# Varying an antibody against DNA-damage-inducible protein I

The target is DNA-damage-inducible protein I from Gammaproteobacteria.

Target sequence: MRVEMIVKADGLPKDKFSLIEPEIQRRLSVIDPDVRVRIRKGENNHLEIMDKSKDNREKAHEILEEMFNEADEWLYN

Starting antibody Fv, numbered sequentially along each chain: VH: QVQLVQSGAEVKKPGASVKVSCKASGYNFTFHSMNWVRQAPRQGLEWMGMISVRFNKPRYAQKFKDRVTMTRDTSTSTVYMELSSLRSEDTAVYYCAREGSVYGSKGLMSYWGQGTLVTVSS VL: DIVMTQTPLSLSVTPGQPASISCRSSESLLLSNGNSALYWYLHKPGQPPQLLIYLASNRASGVPDRFSGSGSGTDFTLKISRVEAEDVGVYYCMQGFEVPRTFGGGTKVEIK

Every structure, gain, loss and tie described here is computed rather than measured.

## The heavy-chain loops facing target Glu65 to Glu70

The first step changes heavy-chain serine 52, which rests against target Glu65, to histidine. Predicted affinity sinks below that of the parent, meaning the best design so far. The variant cannot be placed reliably, perhaps because a ring is too bulky here.

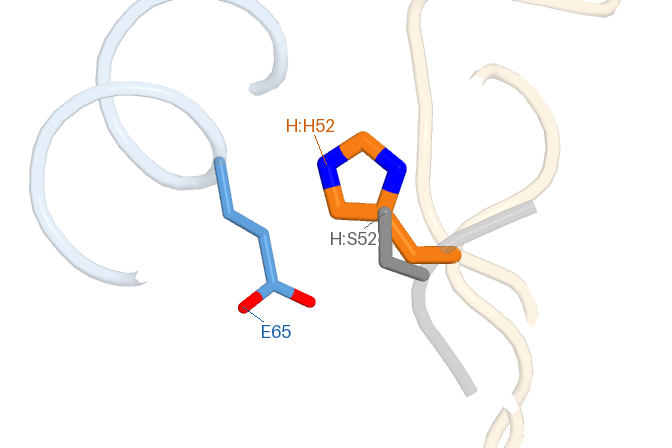
Heavy-chain serine 52 to histidine beside target Glu65, with the old side chain gray, the new one orange and the target blue. Each close-up shows one of several predicted models, with close polar atoms joined by dashes; the text counts only contacts that most of the models share.

Next comes heavy-chain serine 101 to lysine. The serine shares a backbone hydrogen bond with target Asn69. Of the two designs, the parent is by far the better predicted binder. No dependable pose emerges, so crowding by the long lysine is only a guess.

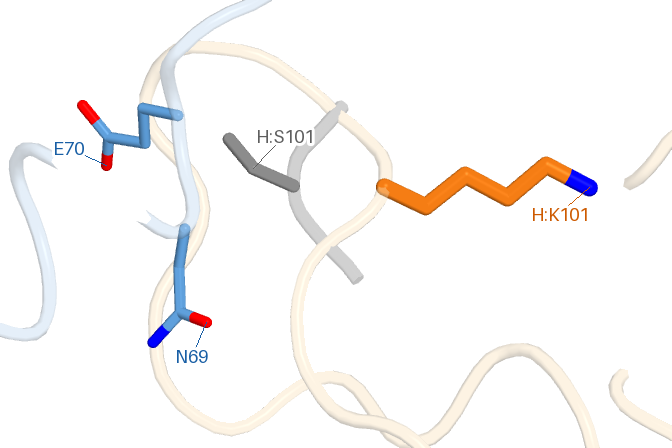
Heavy-chain serine 101 to lysine, overlaid on the parent's pose near target Asn69 and Glu70.

Heavy-chain phenylalanine 55 to tyrosine alters a ring nestled among target Met5, Leu47, Leu64, Glu65 and Phe68. The variant is predicted to underperform the parent. Tyrosine keeps target Leu47 and hydrogen-bonds to His61 but leaves the other partners, and CDR-H1 contacts rearrange. Its hydroxyl probably suits this largely nonpolar patch poorly.

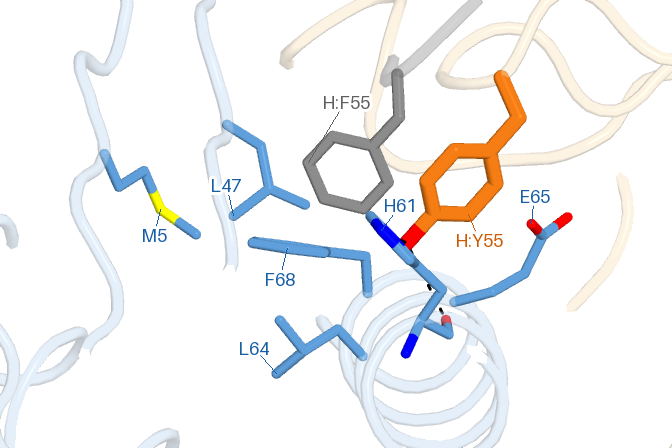
Heavy-chain phenylalanine 55 to tyrosine among target Met5, Leu47, His61 and Phe68.

Heavy-chain glycine 104, which grazes target Glu70, changes to asparagine. Computed affinity falls below the parent's. The model yields no trustworthy pose to explain why, and the starting design remains the parent.

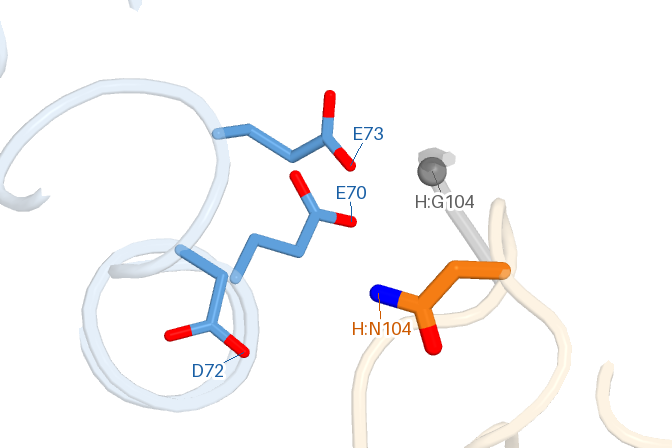
Heavy-chain glycine 104 to asparagine, overlaid on the parent's pose near target Glu70, Asp72 and Glu73.

## CDR-H2 between target Asn45 and His61

Heavy-chain arginine 54 to isoleucine replaces a residue that hydrogen-bonds to target Asn45 and leans on both it and Phe68. The better predicted binder is the variant, which becomes the parent. In a shifted pose, isoleucine meets target Leu47 and Phe68, while heavy-chain Thr30 takes over the bond to target Asn45. A compact hydrocarbon likely suits these nonpolar neighbours better than a long, charged chain.

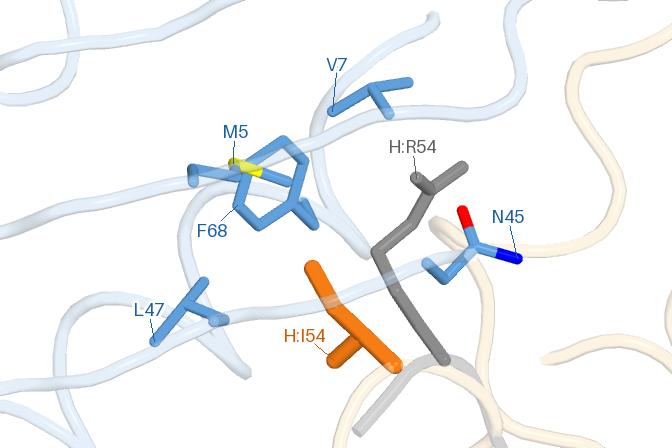
Heavy-chain arginine 54 to isoleucine near target Asn45, Leu47 and Phe68.

Heavy-chain lysine 57, which has no lasting target contact in this parent, changes to arginine. The variant is predicted to outperform the parent by a wide margin and is carried forward. Arginine lies against target His61 and forms a salt bridge with Glu65. The pose shifts again, bringing heavy-chain Phe31 against target Ala71 and Tyr76. Arginine's flat, charged tip probably combines packing and charge pairing better than lysine's small amine.

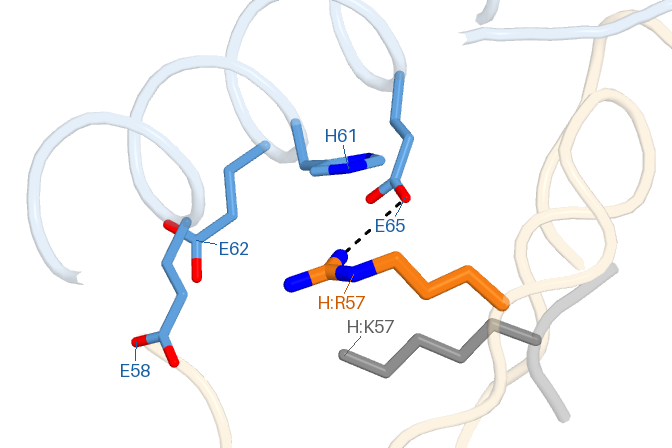
Heavy-chain lysine 57 to arginine near target His61 and Glu65.

## CDR-H1 and the patch around target Phe68

This step pairs heavy-chain phenylalanine 31 to aspartate with heavy-chain isoleucine 54 to valine. The phenylalanine covers target Phe68, Ala71, Leu75 and Tyr76 and shares a backbone hydrogen bond with Asn69; the isoleucine touches target Asn45 and Phe68. Predicted affinity drops far below the parent's. The pose moves, and both new residues merely brush target Asn45. Placing a charge against a hydrophobic patch is a plausible cause, though the smaller valine may contribute.

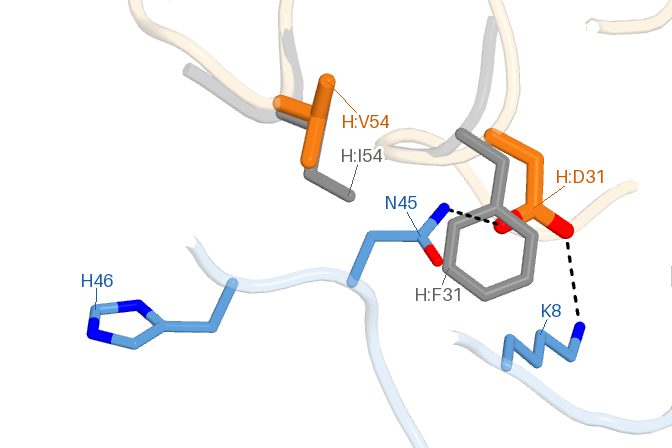
Heavy-chain phenylalanine 31 to aspartate and isoleucine 54 to valine near target Lys8, Asn45 and His46, with the parent overlaid on the new pose.

The same heavy-chain phenylalanine 31 now changes to valine, alongside heavy-chain valine 102 to asparagine, at a position skimming target Glu70 and Glu73. Neither design is the better predicted binder, so the parent stays. Heavy-chain Val31 retains target Phe68 and Ala71, and the asparagine remains peripheral. A smaller hydrophobic residue may preserve the essential packing, although the paired effects could offset each other.

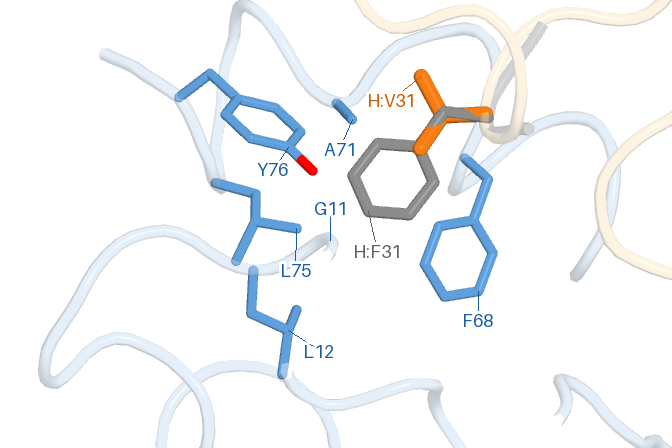
Heavy-chain phenylalanine 31 to valine near target Phe68, Ala71, Leu75 and Tyr76.

Heavy-chain threonine 30 to glutamate comes with heavy-chain phenylalanine 31 to tyrosine. The threonine scarcely reaches target Asn45, while the ring covers its hydrophobic patch. The variant outperforms the parent in the predictions and takes its place. Glutamate forms a salt bridge with target Lys8 and a hydrogen bond with Asn45, and tyrosine keeps the old ring's contacts. The backbone of heavy-chain Lys106 also bonds to target Glu66. The added polar contacts may explain the gain, but neither replacement is tested alone.

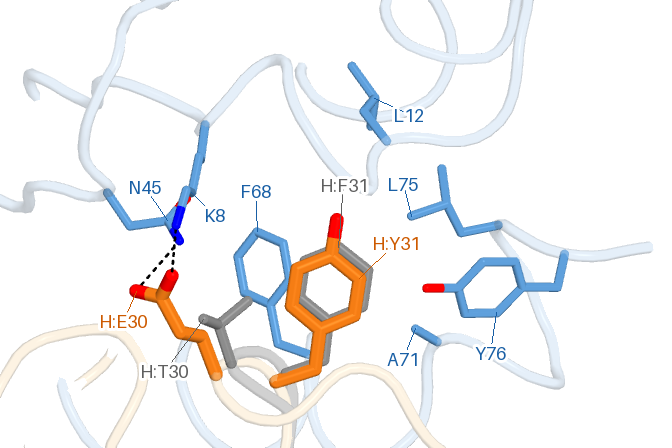
Heavy-chain threonine 30 to glutamate and phenylalanine 31 to tyrosine near target Lys8, Asn45, Phe68 and Tyr76.

## CDR-H3 beside target Glu70 and Glu73

Heavy-chain tyrosine 103 and glycine 104 both change to arginine. The tyrosine rests on target Glu73, and the glycine's backbone hydrogen-bonds to target Glu70. Predicted affinity stays level, and the parent is retained. Both arginines make backbone hydrogen bonds to target Glu73. Heavy-chain Arg104 also touches target Glu70 but approaches target Arg26 and Arg27, where repulsion may cancel any benefit.

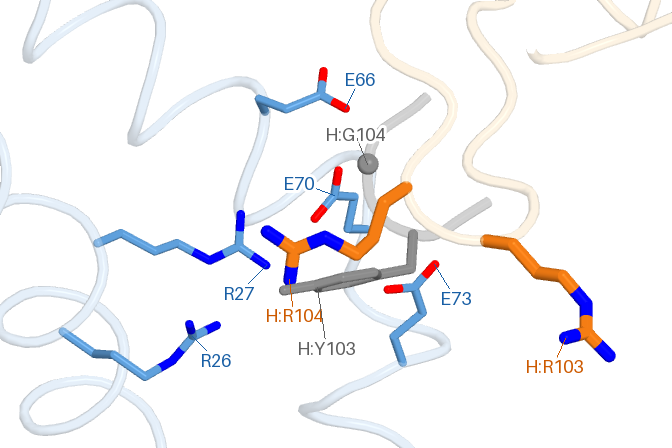
Heavy-chain tyrosine 103 and glycine 104 to arginine near target Arg26, Arg27, Glu70 and Glu73.

Heavy-chain tyrosine 103 to glutamine changes only the residue resting on target Glu73. Neither design is predicted to bind better, and tyrosine stays. Glutamine contacts target Glu70 and Glu73, while heavy-chain Lys106 lets go of target Glu66, possibly an even trade.

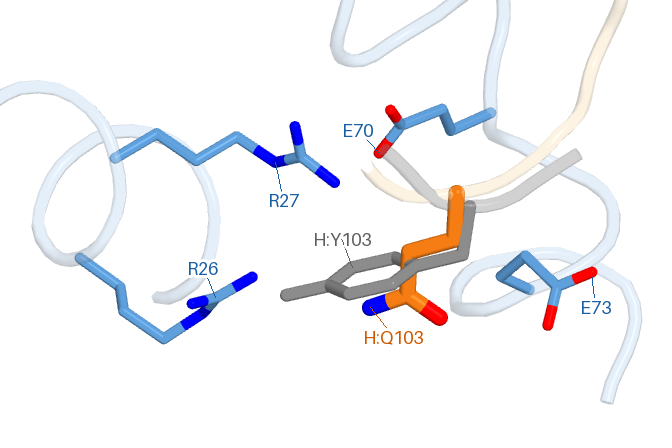
Heavy-chain tyrosine 103 to glutamine near target Glu70 and Glu73.

## The hydrophobic tip of CDR-H2

Heavy-chain isoleucine 54, lying against target Asn45 and Phe68, changes to leucine. The variant is expected to underperform the parent. Leucine keeps those partners, but hydrogen bonds vanish between heavy-chain Tyr31 and target Asn69 and between heavy-chain Ser52 and target Glu65. Moving the side chain's branch point may unsettle its neighbours.

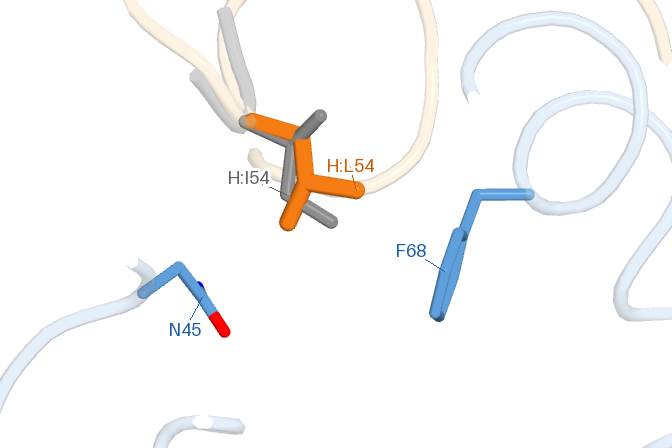
Heavy-chain isoleucine 54 to leucine beside target Asn45 and Phe68.

Heavy-chain phenylalanine 55, now against target Asn45, His46, Leu47 and Phe68, changes to leucine. Modelled affinity sinks below the parent's. Leucine keeps target Leu47 but trades the rest for His61 and Glu65. Like tyrosine earlier, it loses target Phe68, suggesting that this aromatic contact matters.

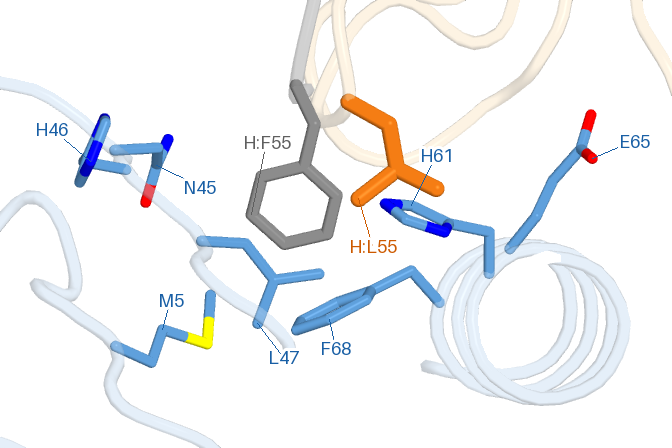
Heavy-chain phenylalanine 55 to leucine near target Leu47, His61, Glu65 and Phe68.

## CDR-L3, and CDR-H1 around target Asn69

Light-chain phenylalanine 97, which makes no persistent target contact, changes to tyrosine. The variant matches the parent in the predictions and is not kept. Tyrosine also fails to engage the target, which probably explains the tie.

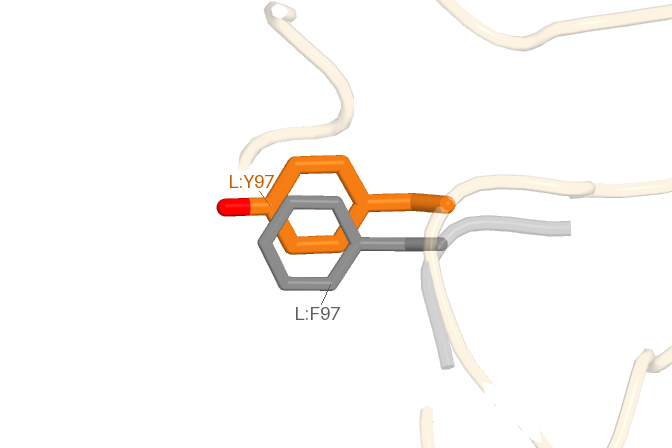
Light-chain phenylalanine 97 to tyrosine, with no target residue near enough to draw.

Heavy-chain tyrosine 31 to methionine accompanies heavy-chain histidine 32 to leucine. The tyrosine spans target Phe68, Ala71, Leu75 and Tyr76, and both old residues contact target Asn69. The better predicted binder is the parent. Leucine keeps its contact, but methionine loses target Leu75, Tyr76 and the backbone bond to Asn69. Valine lost the same contacts in a variant that tied, so methionine's flexibility or the accompanying leucine may matter here.

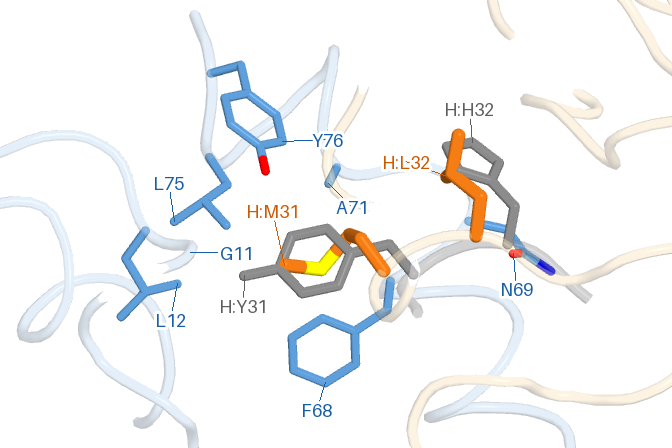
Heavy-chain tyrosine 31 to methionine and histidine 32 to leucine near target Phe68, Asn69, Leu75 and Tyr76.

Heavy-chain serine 33, whose backbone hydrogen-bonds to target Asn69, changes to threonine. Predicted affinity stays level with the parent's, and serine remains. The bond survives, presumably because it depends little on the side chain.

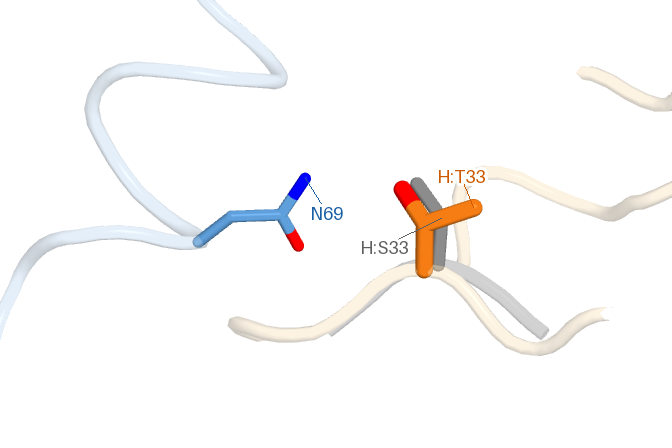
Heavy-chain serine 33 to threonine beside target Asn69.

## The whole interface

The best design overall carries heavy-chain Glu30, Tyr31, Ile54 and Arg57. It is predicted to bind far better than the start, with a confidently modelled interface.

Its sequence: VH: QVQLVQSGAEVKKPGASVKVSCKASGYNFEYHSMNWVRQAPRQGLEWMGMISVIFNRPRYAQKFKDRVTMTRDTSTSTVYMELSSLRSEDTAVYYCAREGSVYGSKGLMSYWGQGTLVTVSS VL: DIVMTQTPLSLSVTPGQPASISCRSSESLLLSNGNSALYWYLHKPGQPPQLLIYLASNRASGVPDRFSGSGSGTDFTLKISRVEAEDVGVYYCMQGFEVPRTFGGGTKVEIK

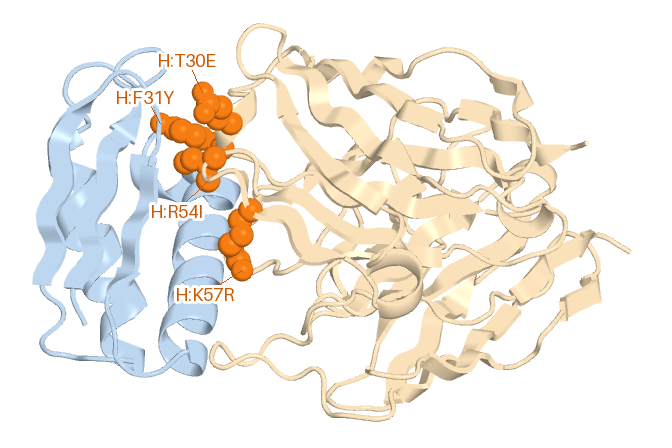
The final complex, with the target pale blue, the antibody pale orange and side chains that differ from the start as orange spheres.

The predictions favor a heavy-chain interface with a hydrophobic centre on target Phe68. Heavy-chain position 55 does best with phenylalanine and position 54 with isoleucine. An aromatic ring at heavy-chain 31 extends the packing to target Leu75 and Tyr76, though valine may suffice.

Around that centre they favor complementary charges: heavy-chain Arg57 against target Glu65 and, tested only together with heavy-chain Tyr31, a glutamate at 30 against target Lys8. Heavy-chain Arg59 and Lys106, never varied, also pair with the target's acidic helix. Heavy-chain positions 33, 102 and 103 and light-chain 97 appear tolerant of the replacements tried.

The predictions argue against histidine at heavy-chain 52, lysine at 101, asparagine at 104 and probably a negative charge at 31. They also disfavor leucine at heavy-chain 54 or 55 and tyrosine at 55, where exact shape seems to matter as well as hydrophobicity.